An exposed methionine sits near the middle of this binding site, unusual for so greasy and flexible a side chain. Around it lie more methionines, a glycine-aspartate turn, and a loop with both an arginine and a glutamate. The target is a glyoxalase/bleomycin resistance/dioxygenase superfamily protein from Bacteroidota, and the binder is an 83-residue minibinder.

Target sequence: MTINHLNLPVSNVAEATTFFESHFDFKCLETKGDNMIAVLRNPADFTLVLMSSKMNRNENTTYPDAFHIGFILDSTEKVNETFSKLKAGGIQLEREPQKIRDSFGFYFYFGELFIEVAHYLD
Starting binder sequence: SAELMKKLQGQDLKGNYGAAAFFISEFTKYAFGEEVSEEDADVLKEFVEVGKQLNKNKTDELQEKYNDLHDQWKQMIFRILLN

Co-folded model of the target and the binder:
Amino acid sequence: MTINHLNLPVSNVAEATTFFESHFDFKCLETKGDNMIAVLRNPADFTLVLMSSKMNRNENTTYPDAFHIGFILDSTEKVNETFSKLKAGGIQLEREPQKIRDSFGFYFYFGELFIEVAHYLD
Amino acid sequence: SAELMKKLQGQDLKGNYGAAAFFISEFTKYAFGEEVSEEDADVLKEFVEVGKQLNKNKTDELQEKYNDLHDQWKQMIFRILLN
């Protein structure tokens, strides 16, 4: 059993689509309602549905405190490459990637979304 | 229509359940068209009506009904979108 998809509410679907396509190897397959919904897929066949938070109950735009998504990469080199590309793309990054216990990586925010990028060490 | 969708997208819907349900109903018809069955359209009509009633009289029963209809809408959309 695997997680097949994630529906991710975002404040700006067009911006989030560009972000995930530019940095996390997603491809937008379709959009609905003038970019109120976007369906993205990555090479692993994982589906990411971006939906405008405008359609959340009471226009809720915040995630639960502990909510985040994580991207696990094949090497420390790929973690550093991803960090450099995000920085070059203007993403606010507070700290360089670093070793924490059994991983090498970093965290950052895209809008309200907390994101982890890491490589698990042996 | 595109003009209506643009106008509705610009509205602040926080705390206005009737307007939020109306926006969701109009968006669903605009974005999915004929993929919205008559049964689904009836759910959207009820959602709008409950939203309007909730604006007039905020009871726990109406809030629960509104939340349930919003959940039904989410299930409707994901069935259409992911099939």

That methionine is the target's Met55. In the starting design, the binder's Phe27 and Trp73 pack against it, while the binder's loop of residues 11 to 15 runs beside the target's Lys54, Asn58 and Glu59. Structures and outcomes alike are computed: the verdicts below rest on predicted interfaces, not on measured affinities. Each mutant was built from the current lead, the best design so far, and its mutations were kept only if computed binding went up.

### Mutant 1: Gln11Met and Glu35Leu

Both positions lie in binder loops. Gln11 used its backbone to hydrogen-bond the target's Lys54, and Glu35 only grazed the target's Lys32. Computed binding stayed about level, so the starting design remained the current lead. Met11 kept the backbone bond, which probably explains why losing the glutamine side chain mattered little. Leu35 had no steady contact.

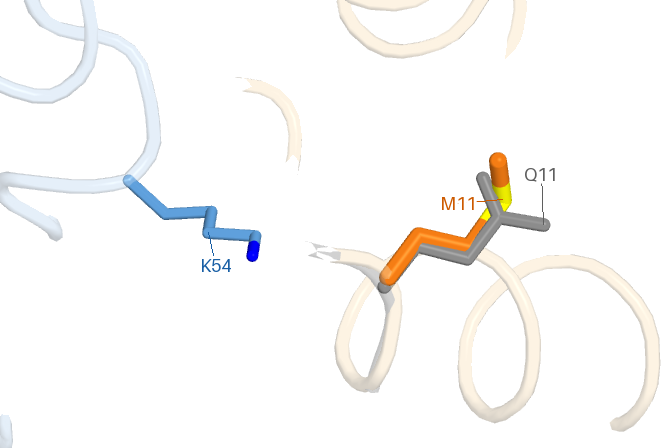
Gln11Met beside the target's Lys54, with the old side chain in gray, the new one in orange and the target in blue. Only one of the repeated predictions is pictured each time, with dashes for its possible hydrogen bonds; some don't hold up in repeat predictions, and the text doesn't count them.

### Mutant 2: Gln9Tyr and Asn67Asp

Gln9, on the first helix, packed on the target's Met36 and made a backbone hydrogen bond to Lys54. Asn67, on the last helix, lay against the target's Arg57. Computed binding went up, and this mutant became the current lead. Tyr9 kept those contacts, and its side chain added hydrogen bonds to Asp34 and the backbone of Gly33. Asp67 formed a salt bridge with Arg57, as opposite charges would favor. The two mutations came together, so neither can be given the credit.

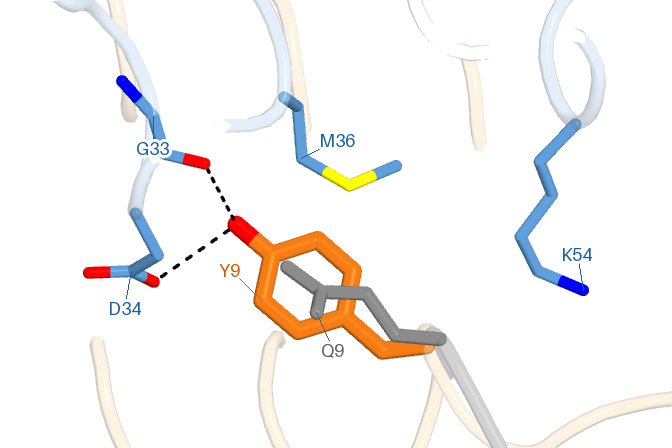
Gln9Tyr with the target's Gly33, Asp34, Met36 and Lys54.

### Mutant 3: Lys14Phe and Glu35Met

Lys14, in the binder's loop, packed on the target's Glu59. Glu35 now formed a salt bridge with the target's Lys32. Computed binding went down sharply. The prediction gave no trustworthy placement for the mutant, so its new contacts cannot be read. Both mutations removed a charge that sat near an opposite one, a likely handicap, though their separate shares are unknown.

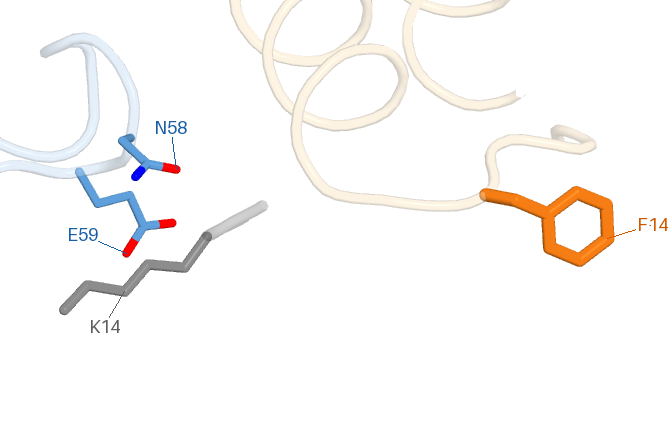
Lys14Phe, laid onto the earlier design's pose, near the target's Asn58 and Glu59.

### Mutant 4: Ile24Val and Phe27Trp

These neighbors sit on the binder's second helix. Ile24 came only marginally near Met55, whereas Phe27 was buried against the target's Gly33, Met36, Ile37 and Met55. Computed binding barely moved, and the current lead stayed. Val24 now packed on Met55. Trp27 held all of Phe27's contacts, adding Lys32 and a side-chain hydrogen bond to Gly33's backbone. Elsewhere, the binder's Glu35 lost its salt bridge with Lys32 and Phe32 came away from Ile37, so gains and losses may have cancelled.

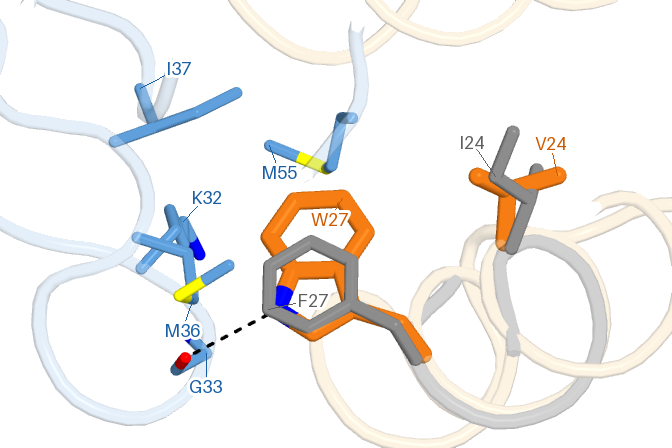
Ile24Val and Phe27Trp with the target's Lys32, Gly33, Met36, Ile37 and Met55.

### Mutant 5: Leu13Phe

Leu13, in the binder's loop, packed on the target's Lys54 and Glu59 and made a backbone hydrogen bond to Glu59. With phenylalanine there, computed binding was essentially unchanged. Phe13 kept the backbone bond and the packing on Lys54 but no longer packed on Glu59. One greasy side chain had replaced another, which may be why so little changed.

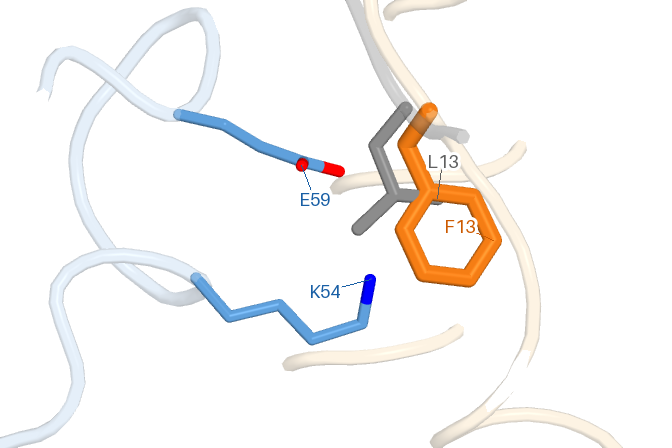
Leu13Phe beside the target's Lys54 and Glu59.

### Mutant 6: Lys14Leu

This mutation tested the loop's Lys14 alone, where it packed on the target's Glu59. Computed binding went down. Leu14 made a backbone hydrogen bond to Glu59, but its side chain no longer packed there, and the binder's Gly15 lost its backbone bond to Asn58. Leucine has no positive charge to set against Glu59, a probable reason for the drop.

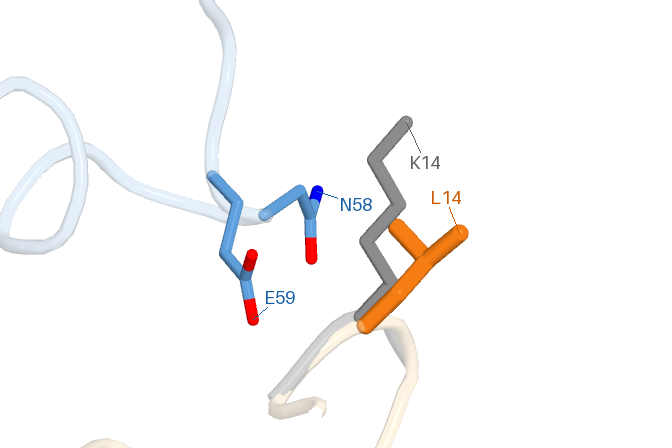
Lys14Leu near the target's Asn58 and Glu59.

### Mutant 7: Trp73Tyr

Trp73, on the last helix, packed on the target's Met55. Computed binding went down sharply when it became tyrosine. Tyr73 still touched Met55, but the binder's Phe23 no longer did, and Lys14 came off Glu59. Tyrosine's smaller ring probably covers the methionine less well, although the contacts alone do not account for so large a fall.

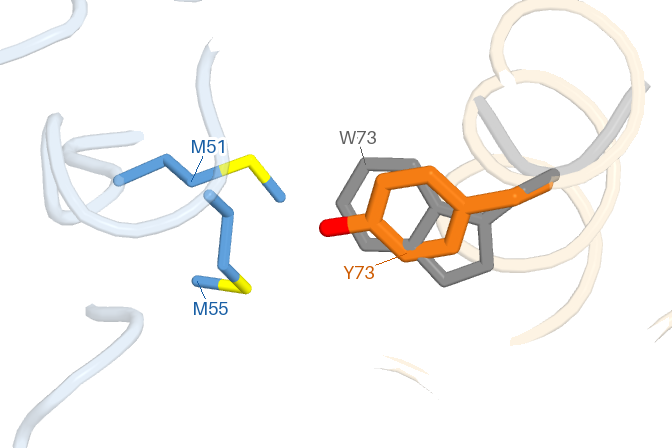
Trp73Tyr with the target's Met51 and Met55.

### Mutant 8: Ile77Phe

Ile77, also on the last helix, lay at the edge of contact with the target's Ile37 and Met51. Computed binding went down. Phe77 packed on Ile37, yet Tyr9, across the interface, lost its hydrogen bonds to Gly33 and Asp34. The bulkier ring may have shifted the binder, a cost greater than its one new contact.

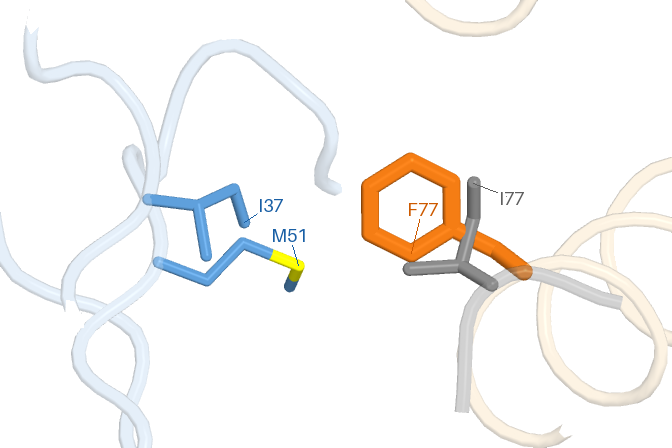
Ile77Phe near the target's Ile37 and Met51.

### Mutant 9: Gly15Asp and Phe32His

Gly15, in the loop, made a backbone hydrogen bond to the target's Asn58. Phe32, on the second helix, packed on the target's Lys32 and Ile37. Computed binding went down sharply, and the complex was too uncertain to show what either new residue touched. Histidine is more polar than phenylalanine and so a poorer match for Ile37, but Gly15Asp may have done as much harm.

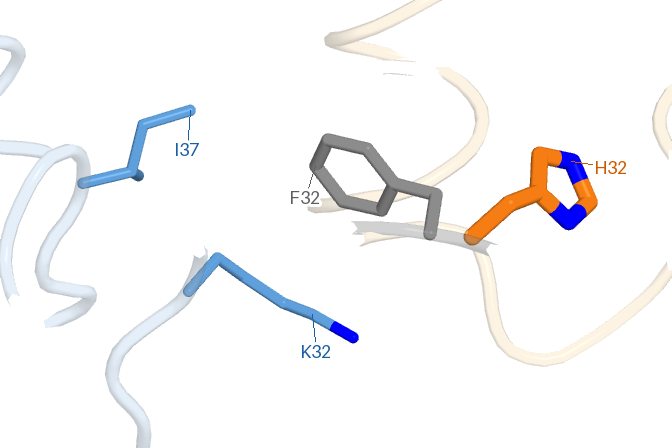
Phe32His near the target's Lys32 and Ile37.

### Mutant 10: Leu13Tyr and Tyr30Gly

Leu13 held its contacts with Lys54 and Glu59. Tyr30, on the second helix, packed on the target's Gly33 and Asp34 and hydrogen-bonded Asp34. Computed binding went down. Tyr13 kept the backbone bond to Glu59 and packed on it, but left Lys54. Gly30, which has no side chain to offer, touched nothing steadily. The pairing hides which mutation cost more.

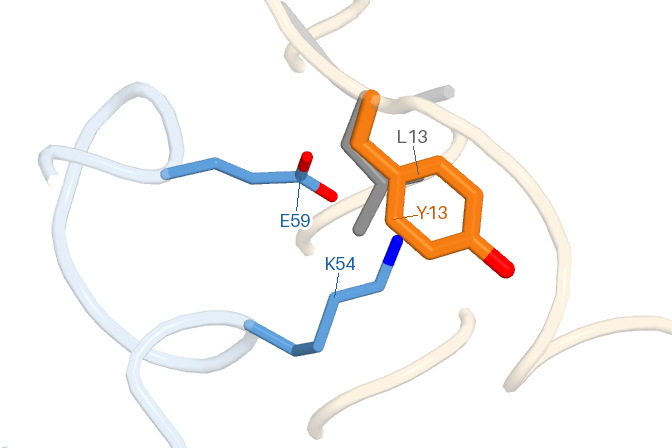
Leu13Tyr beside the target's Lys54 and Glu59.

### Mutant 11: Tyr30Asn and Leu82Ile

Tyr30 again started with its packing and hydrogen bond at Asp34. Leu82, near the end of the last helix, packed on the target's His5. Computed binding came out about even, despite visible losses: Asn30 had no steady contact, Ile82 only skimmed Thr47 and Val49, and Tyr9 let go of Gly33 and Asp34. New packing by the binder's Phe23 on Met36 and Ile24 on Met55 may have compensated.

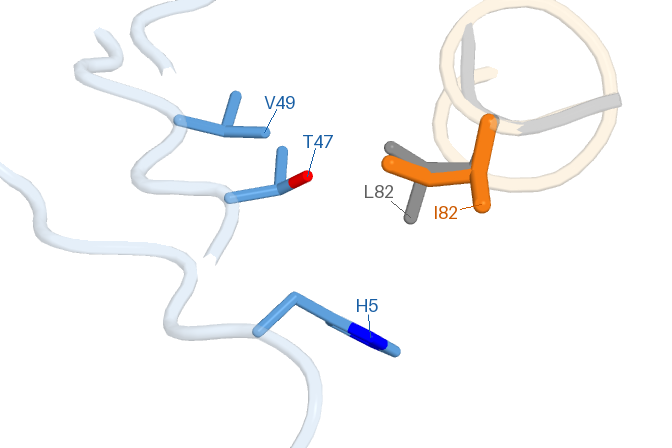
Leu82Ile with the target's His5, Thr47 and Val49.

### Mutant 12: Leu8Val

Leu8, on the first helix, was only just within reach of the target's Lys54. Computed binding went down. Val8 touched nothing steadily, and neighboring Tyr9 lost Gly33 and Asp34 while packing on Lys54 instead. Valine is smaller and may have altered how the helix sat, but the contacts do not settle the matter, since the previous mutant lost the same Tyr9 contacts without a drop.

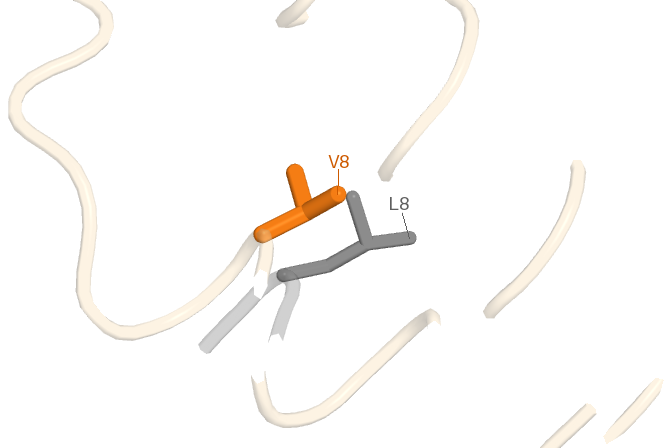
Leu8Val, with no target residue close enough to be drawn.

### Mutant 13: Asp12Tyr and His70Ile

Asp12, in the loop, sat close to the target's Glu59, a like charge. His70, on the last helix, packed on the target's Arg57, and its side chain hydrogen-bonded Met55's backbone. Computed binding went down sharply, with no dependable pose from which to read new contacts. Isoleucine's side chain cannot form a hydrogen bond like His70's, which may be part of the reason; the effect of Asp12Tyr cannot be separated.

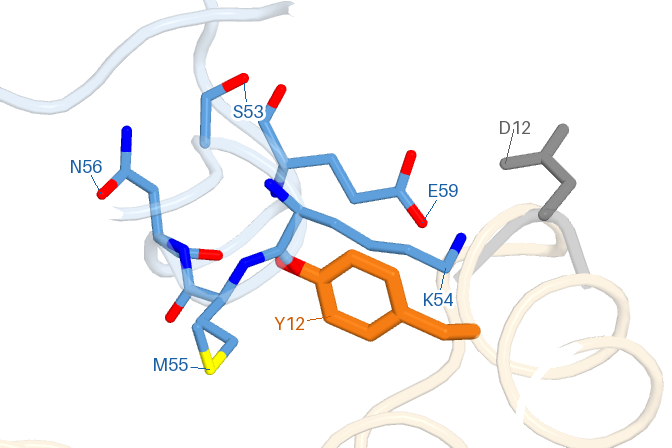
Asp12Tyr, laid onto the earlier design's pose, near the target's Ser53, Lys54, Met55, Asn56 and Glu59.

### Mutant 14: Ala20His

Ala20, on the second helix, had no steady contact with the target. Computed binding went up, and the histidine was carried forward in the new current lead. His20's side chain hydrogen-bonded the backbones of Lys54 and Asn56 and packed on Met55. Leu13 lost its packing on Lys54 and Glu59, but a polar ring filling an unused spot probably outweighed that.

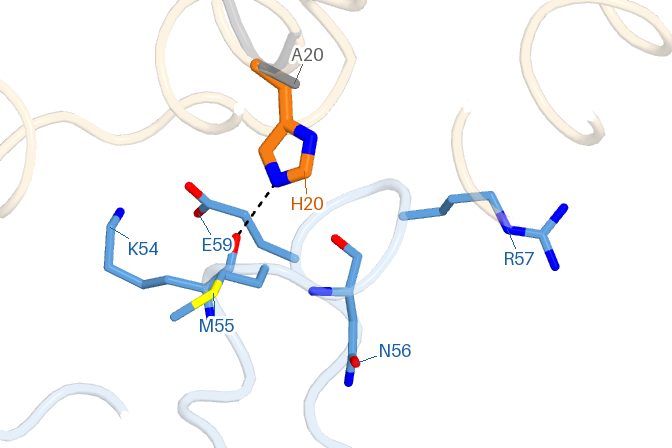
Ala20His among the target's Lys54, Met55, Asn56, Arg57 and Glu59.

### Mutant 15: Trp73Gln and Phe78Leu

Both residues sit on the last helix: Trp73 packed on Met55, and Phe78 on the target's Asn7 and Met51. Computed binding went down. Gln73 made no steady contact, Leu78 kept only Asn7, and His20 lost its packing on Met55. Glutamine lacks tryptophan's broad greasy surface, a likely drawback beside methionine, though Phe78Leu may have contributed.

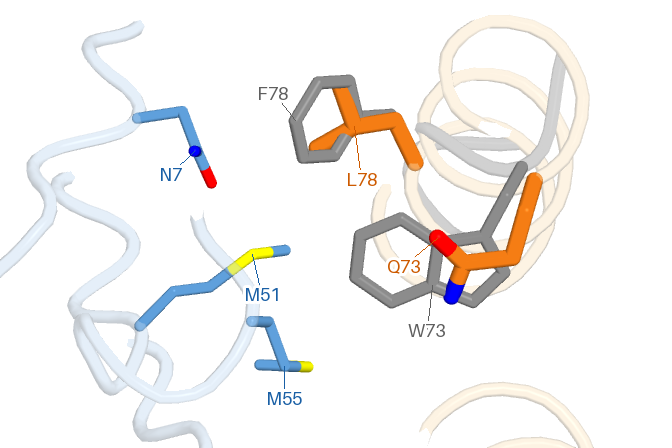
Trp73Gln and Phe78Leu near the target's Asn7, Met51 and Met55.

### Mutant 16: Tyr30Ala and Phe32His

Tyr30 was engaged with Gly33 and Asp34, and Phe32 with Lys32 and Ile37. Computed binding went down sharply. Neither Ala30 nor His32 made a steady contact, and Tyr9 exchanged Gly33 and Asp34 for the target's Asn35. Two aromatic contacts vanished together, a plausible cause that cannot be divided between them.

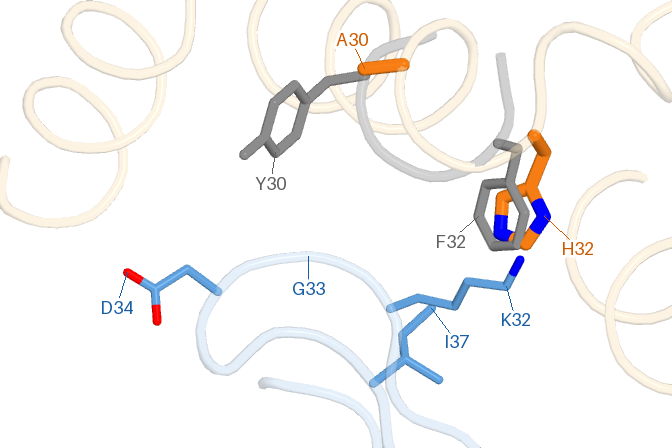
Tyr30Ala and Phe32His with the target's Lys32, Gly33, Asp34 and Ile37.

### Mutant 17: His70Tyr and Phe78Gln

His70 packed on Arg57 and hydrogen-bonded Met55's backbone through its side chain, while Phe78 packed on Asn7 and Met51. Computed binding went up, making this the current lead. Tyr70 preserved both of His70's contacts, and Gln78 hydrogen-bonded the target's His5. Leu13 regained its packing on Lys54 and Glu59, while His20 moved to Met55's backbone and Arg57. A polar side chain can pair with His5 as phenylalanine cannot, but the gain belongs to the pair.

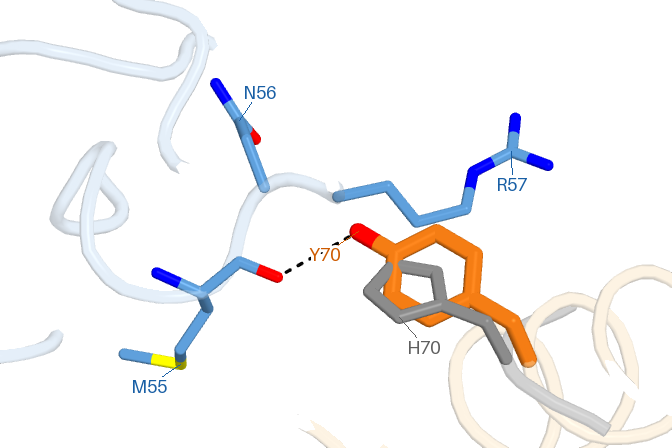
His70Tyr with the target's Met55, Asn56 and Arg57.

### The final design and what this target wants

The last mutant was the best overall, with computed binding far above the starting design's. It carries Gln9Tyr, Ala20His, Asn67Asp, His70Tyr and Phe78Gln.

Final binder sequence: SAELMKKLYGQDLKGNYGAHAFFISEFTKYAFGEEVSEEDADVLKEFVEVGKQLNKNKTDELQEKYDDLYDQWKQMIQRILLN

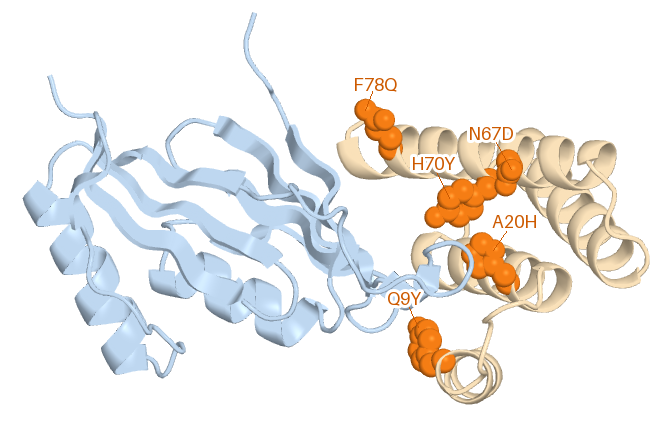
The whole final complex, with the target in pale blue, the binder in pale orange and the side chains that differ from the start as orange spheres.

The predictions favor a broad aromatic against Met55: at position 73, tryptophan outdid tyrosine clearly, and glutamine also fared worse, though alongside another mutation. Position 27 accepted either phenylalanine or tryptophan. Position 20 favors histidine, which reaches the backbone around Met55; this is the clearest single gain.

Near Glu59, position 14 favors lysine over leucine, and position 13 tolerates leucine or phenylalanine. Around Arg57, aspartate at 67 and tyrosine at 70 belong to the best design, as do tyrosine at 9 near Asp34 and glutamine at 78 near His5, but each arrived with a partner, so their individual worth is unproven.

Phenylalanine at 32 looks worth keeping, since both mutants with histidine there fell sharply, each with a second change. Tyr30 is less certain: glycine and alanine accompanied drops, asparagine did not. The predictions also advise against trimming Leu8 to valine or enlarging Ile77 to phenylalanine, even though both barely reach the target.